Side-chain choices in a minibinder against an AsnC family regulator

The target is an AsnC family transcriptional regulator from the Asgard group, or possibly one domain of it: MSRPTAFVMINAEIGEEEEVLRFLNEDIKVDEAYVVYGVYDLVCKVSSDTMKNLKDMVINQIRQAKGVRSTLTMVIVSK

The starting design is a minibinder of 83 residues: SKELEKATVKIKKLIGKGFAKRLEKVVEGVRKGDPKALAEARKIAKEKIDLVEKNRKLLSPRSVYANVDFLNSFVKELEKQMQ

Predicted starting complex, target first:
């Protein structure tokens, strides 16, 4: 009964980290989002009712967001 | 500031690019039901948490908590997948 869930690691344009964070939390309404230190600048946890919707959130919303340079997606739960 | 920028670069070098690949591998193992992958995920999380804590004076307290929270959430989701 687990919802499709992924963690998305995000590199942001310089100075855009807080704006990306707000977009993730307020517009996308991801489960959790963090500004982190490492190879990536942010990470978020996203869930949806279906894998199709999860992929749409990642591909069409998060990856296309202003200030997002690149992403790496790790699907944890696919069913 | 310039000292914060140097600390950020140093932390990124300590973590290295291989960290993401290690996470991808353990996720795949957990999805396949390999219990050793969950143990490896916990080990990776501990290693990064220890690294962040060791460099706490170079990071903001909020950044330390954010990294810890992310890693705990990540492991928790992997644990759910194994059940």
């Amino acid at each position: 009964m687990s919802r499709p869930t992924a963690f998305v690691m995000i590199n942001a344009e310089i100075g855009e980290e807080e704006e990306v964070l707000r977009f993730l939390n307020e517009d996308i309404k991801v489960d959790e989002a963090y500004v982190v230190y490492g190879v990536y600048d942010l990470v978020c946890k996203v869930s949806s009712d279906t894998m199709k919707n999860l992929k749409d959130m990642v591909i069409n919303q998060i990856r296309q967001a202003k200030g997002v340079r690149s992403t790496l997606t790790m699907v944890i739960v696919s069913k | 500031s310039k000292e914060l920028e140097k600390a950020t670069v140093k932390i990124k070098k300590l973590i290295g690019k291989g960290f993401a690949k290690r996470l991808e591998k353990v996720v795949e193992g957990v999805r396949k039901g390999d219990p050793k992958a969950l143990a490896e995920a916990r080990k990776i999380a501990k290693e990064k948490i220890d690294l962040v804590e060791k460099n706490r004076k170079l990071l903001s307290p909020r950044s330390v908590y954010a990294n810890v929270d992310f890693l705990n959430s990540f492991v928790k989701e992997l644990e759910k997948q194994m059940q």

The site is largely a face of the target's β-sheet, where F7, Y34, V43, M74 and I76 offer a hydrophobic surface alongside the charged E32 and K45. It extends to a target loop running from V36 to Y40. The binder lays helices 2 and 4 against the sheet, while helix 1 meets the loop.

All structures and outcomes here are computed rather than measured, reflecting how a prediction model rates each interface. Every design adds mutations to the incumbent, the best binder so far, and is compared with it.

1. F70D+F74V scores far below the starting design. Both phenylalanines project from helix 4, F70 onto target F7, Y34 and V43, and F74 onto target F7, M74 and I76. The variant cannot be placed reliably, probably because a carboxylate is costly to bury and valine fills less space than a ring.

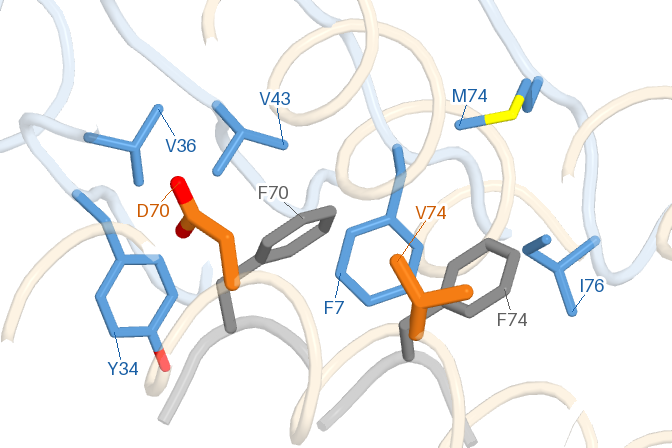
F70D+F74V is laid onto the earlier pose, with old side chains in gray, new ones in orange and target residues, including F7, Y34 and M74, in blue. Here and below, any dashes link polar atoms that lie close in one sampled model; some don't hold up in repeat predictions, and the text doesn't count them.

2. R31N+D69S scores above the starting design and becomes the incumbent. On helix 2, R31 only grazed the target, whereas N31 hydrogen-bonds to the backbone of target V75 and V77 and rests against I76. On helix 4, S69 keeps the aspartate's contact with target Y34. The new hydrogen bonds offer a plausible explanation, although neither mutation is tested alone.

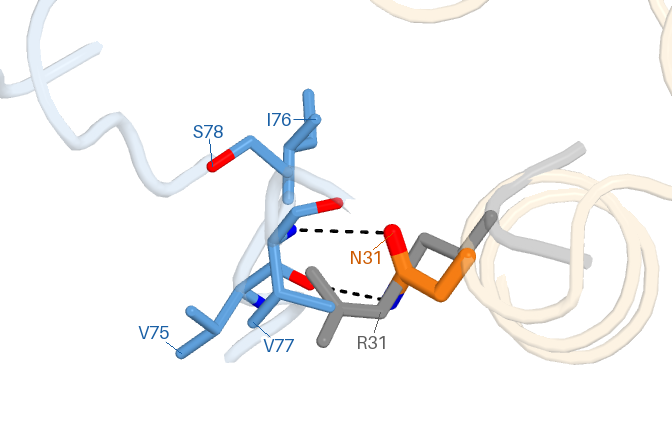
R31N is shown beside target V75, I76, V77 and S78.

3. With G16M+Q81F, the design scores below the incumbent. M16, in a binder loop, reaches target V39. On helix 4, F81 spreads across target I76 through K79 but gives up the glutamine's hydrogen bond to the V77 backbone. The added nonpolar contact may not repay that loss.

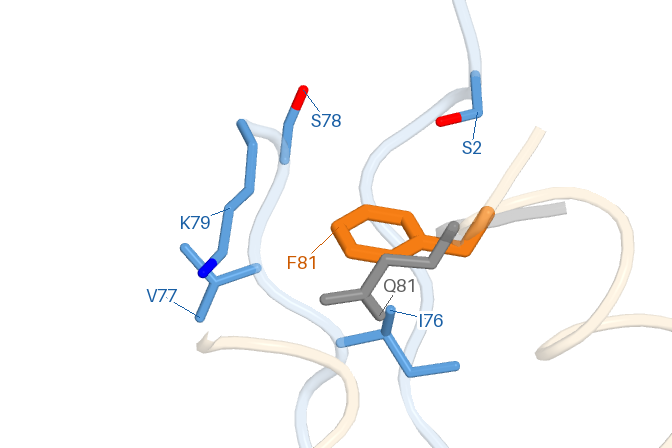
Q81F appears with target S2 and I76 through K79.

4. I15M+S69F+Q81L scores far below the incumbent. Beforehand, I15 on helix 1 touches target M9 and V36, S69 meets target Y34, and Q81 bonds to the target V77 backbone. Leucine cannot make that side-chain bond, but with no dependable pose for the variant, the cause remains open.

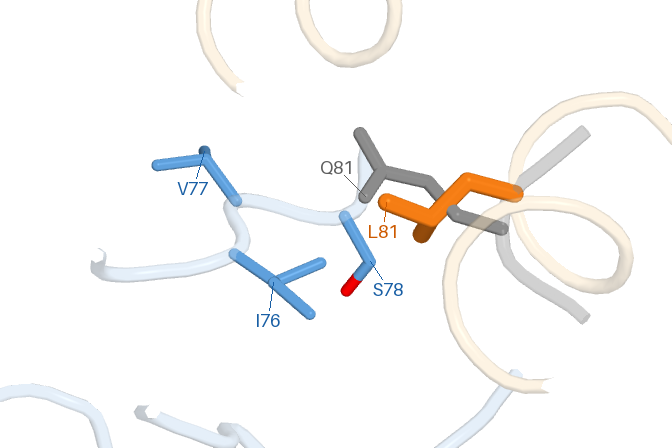
Q81L is drawn next to target I76, V77 and S78.

5. The combination E24R+S69Q+F70A scores far below the incumbent. R24 on helix 2 still touches target M74 and adds L72, while Q69 stays on target Y34. A70 also meets Y34 but falls short of target F7 and V43, so the space left by the missing ring is the likeliest problem.

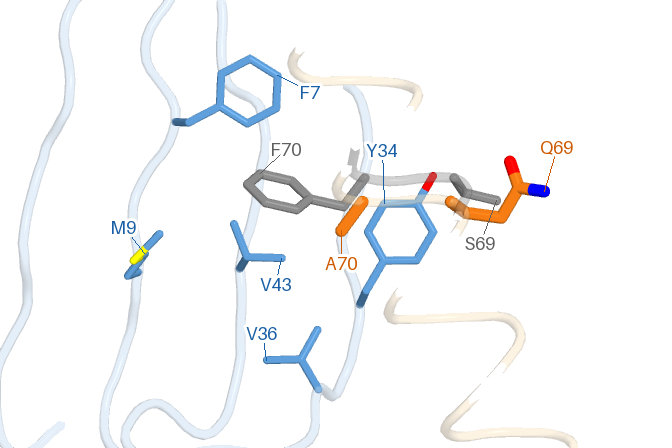
F70A+S69Q is shown against target F7, Y34 and V43.

6. A20G+N31Q+E77F scores below the incumbent. G20 on helix 2 loses most of the alanine's contact with target M9 and Y40. Q31 keeps the bond to the target V75 backbone but not to V77. On helix 4, F77 still lies on the sheet but forfeits the salt bridge to target K45. Any of these losses could contribute.

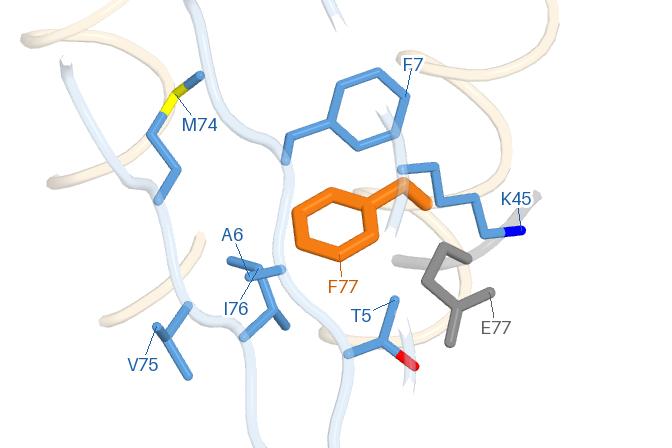
E77F is seen with target T5, F7, K45 and I76.

7. Adding S60E+S73D yields a design that scores far below the incumbent. Binder loop position 60 only brushes target Y37 with either side chain. On helix 4, S73 hydrogen-bonds to target E32, and D73 puts a negative charge beside that same carboxylate. The repulsion plausibly outweighs a new salt bridge to target K45.

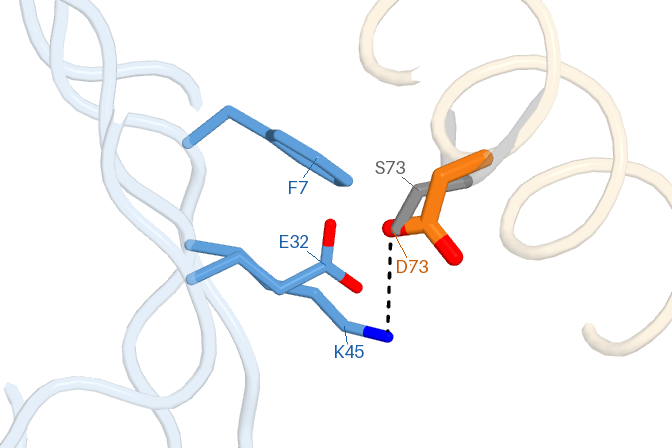
S73D is shown near target F7, E32 and K45.

8. N31E+F70Y scores far below the incumbent, and no trustworthy placement emerges. Glutamate lacks the amide hydrogen that N31 can donate to the target backbone, while tyrosine brings a hydroxyl toward the hydrophobic patch around target F7 and V43. Either change could be responsible.

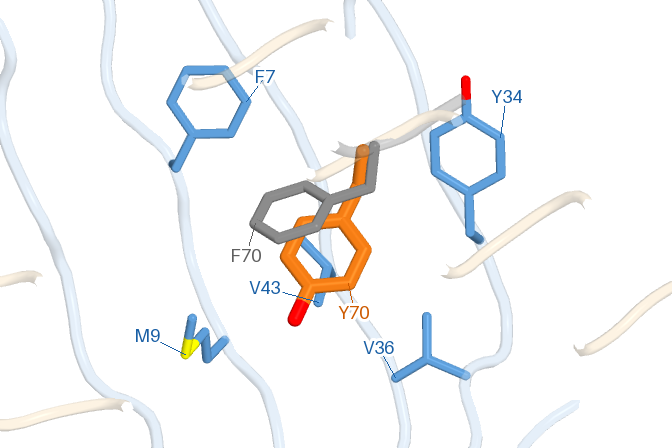
F70Y appears among target F7, M9, Y34, V36 and V43.

9. N31R+A66G+S73D also scores far below the incumbent. It removes the side chain that bonds to target V75 and V77, takes a helix 4 methyl group off target Y34, and again swaps the serine facing target E32 for an acid. The modelled pose is too uncertain to separate these effects.

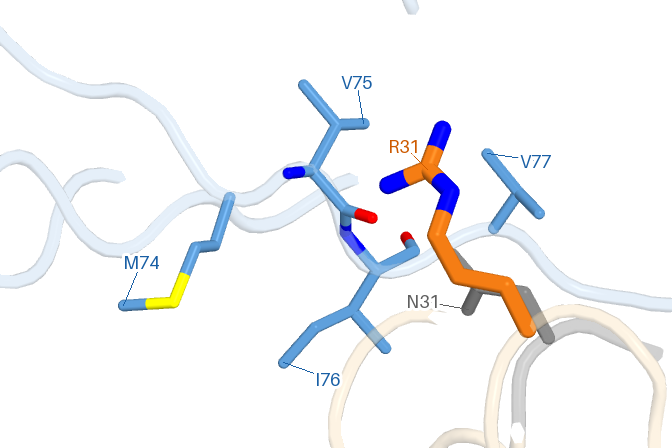
N31R is laid onto the earlier pose beside target M74 through V77.

10. I11L+A66G scores far above the incumbent and replaces it. On helix 1, L11 settles against target Y37, where I11 made no lasting contact. G66 only skims target Y34, V35 and V36, while binder N67 gains a hydrogen bond to the Y37 backbone and binder I15 reaches target G38. Losing the methyl may let helix 4 sit closer to the loop, though the two mutations share the credit. Design 9 also contains A66G, which shows how little a combined result says about one member.

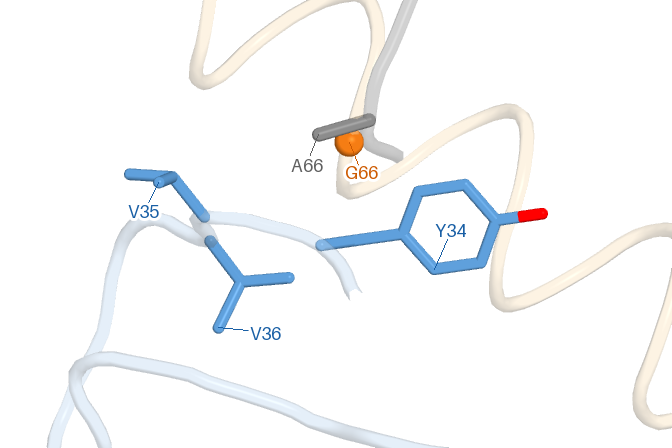
A66G is shown facing target Y34, V35 and V36.

11. The design carrying I15Q+L59E+G66I scores far below the new incumbent and has no reliable pose. I15 and the binder loop residue L59 both lay against target Y37, and polar replacements probably suit that ring less well. Isoleucine at 66 may also crowd the target strand.

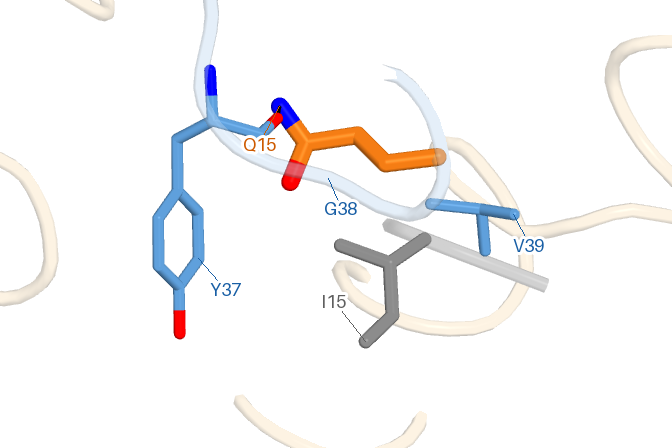
I15Q is drawn with target Y37, G38 and V39.

12. V26A+N31Q+N67L scores far below the incumbent. Position 26 on helix 2 has no steady contact with the target in either form. Q31 here loses both hydrogen bonds to target V75 and V77, and L67 on helix 4 stays against target V36 but cannot bond to the Y37 backbone. This suggests that both asparagines are useful as short, well-placed amides.

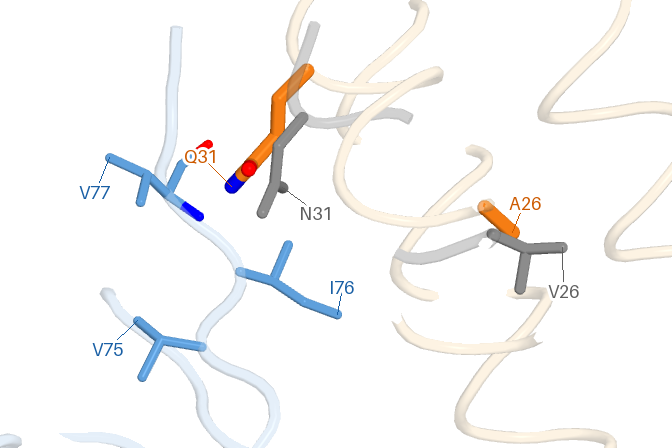
N31Q+V26A is shown with target V75, I76 and V77.

13. T8R+V9K+I15L, all on helix 1, scores above the incumbent and is carried forward. R8 gains a hydrogen bond with target Y37 involving backbone atoms, while K9 has no steady partner on the target. L15 remains on Y37 and pairs its backbone with that of target V39. A better fit along the loop is the likely reason, with no single mutation isolated.

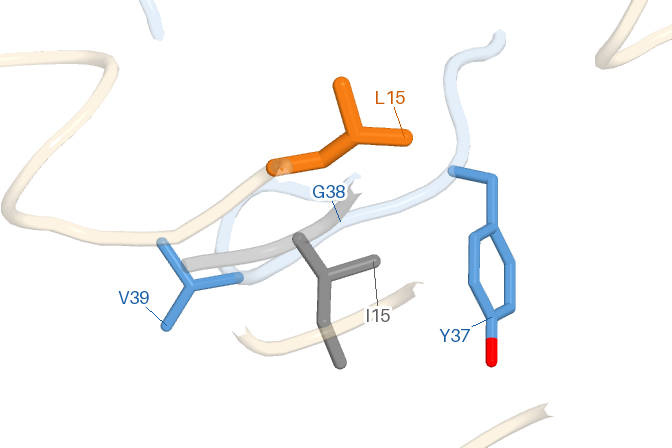
I15L appears alongside target Y37, G38 and V39.

14. With N67Y+F74W, the design scores below the incumbent. Y67 bonds to the backbone of target V36 instead of Y37, and W74 keeps target F7 but leaves M74. Binder L15 also loses its hold on target Y37 and V39, suggesting that the larger rings shift the binder.

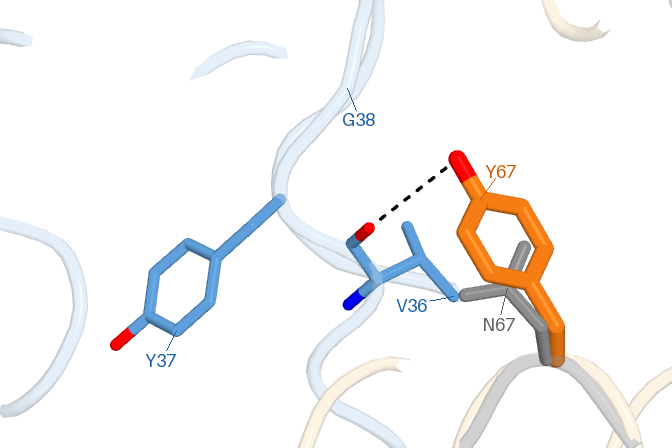
N67Y is seen beside target V36, Y37 and G38.

15. G16P+F70L scores far below the incumbent. L70 still meets target F7, Y34 and V43, but binder R8, K12 and L15 all lose interactions with the target loop. Proline may distort the turn after helix 1, and leucine may cover the sheet less fully than phenylalanine.

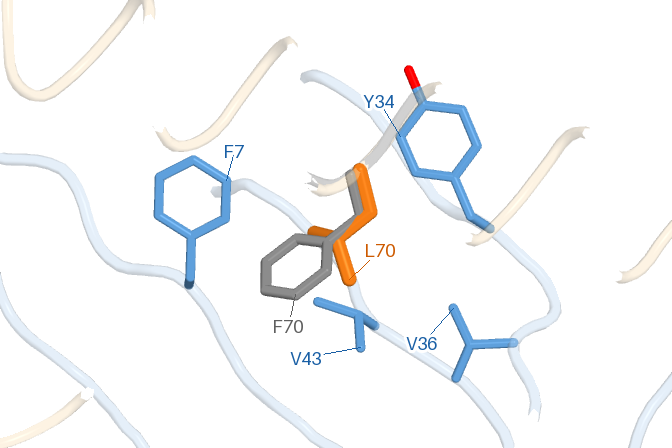
F70L is shown against target F7, Y34, V36 and V43.

16. G66A+F70H+F74W scores far below the incumbent. A66 regains target Y34, the more polar H70 loses target F7, and W74 again leaves target M74. The backbone bond between binder L15 and target V39 also disappears. Poorer coverage of the hydrophobic sheet is a reasonable reading, though the restored methyl may contribute.

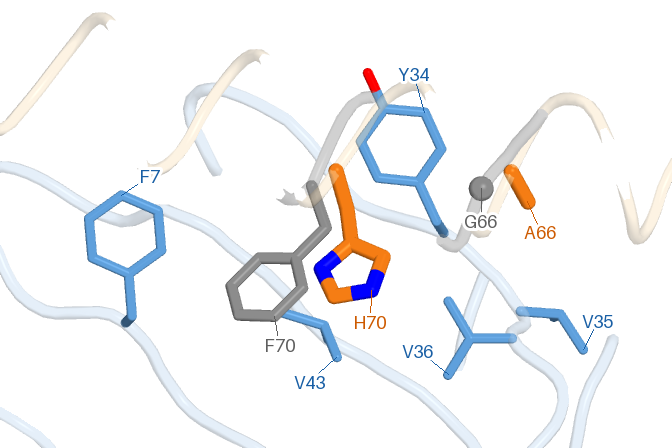
F70H+G66A is drawn with target F7, Y34, V35, V36 and V43.

17. The pair L78E+Q83Y scores far below the incumbent and cannot be positioned with confidence. L78 on helix 4 covered target I76, whereas the binder's terminal Q83 had no steady contact. Placing a charge against that isoleucine is therefore the more probable cause.

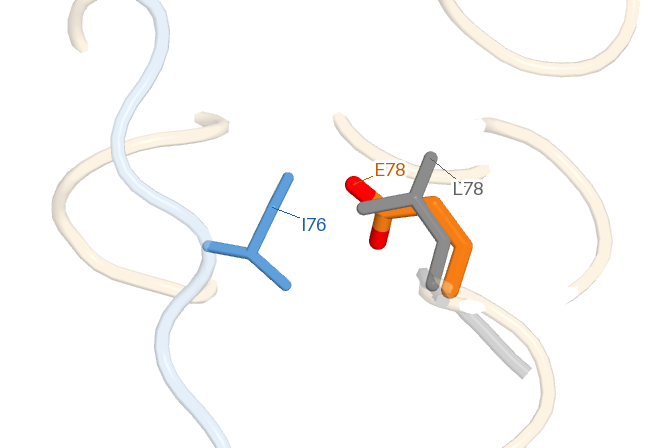
L78E is shown next to target I76.

The best design overall is design 13, which scores far above the start and has a confidently predicted interface. It carries T8R+V9K+I11L+I15L+R31N+A66G+D69S: SKELEKARKKLKKLLGKGFAKRLEKVVEGVNKGDPKALAEARKIAKEKIDLVEKNRKLLSPRSVYGNVSFLNSFVKELEKQMQ

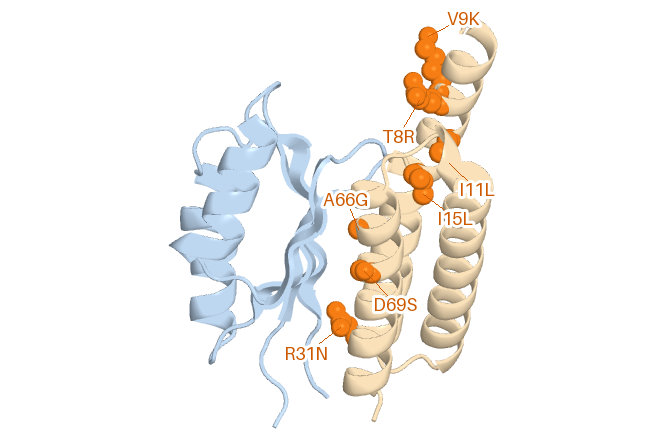
The final complex has the target in pale blue, the binder in pale orange and the side chains that differ from the start as orange spheres.

The predictions favor a hydrophobic center on the target's sheet: phenylalanine at binder positions 70 and 74 over target F7, Y34, V43 and M74, and leucine at 78 against target I76. Every design replacing one of these scores lower, although always with other mutations present. At the target loop, they favor binder leucines at 11, 15 and 59 around Y37, with glycine at binder positions 16 and 66.

Around that center, the favored side chains are polar and matched to their partners. Binder N31 and N67 bond to target backbone, S73 bonds to target E32, E77 pairs with target K45, and Q81 bonds to target S2. For predicted binding, the changes to avoid are charges in the hydrophobic center, larger or more polar rings there, an acid beside target E32, and bulkier side chains that sacrifice hydrogen bonds to the target's backbone.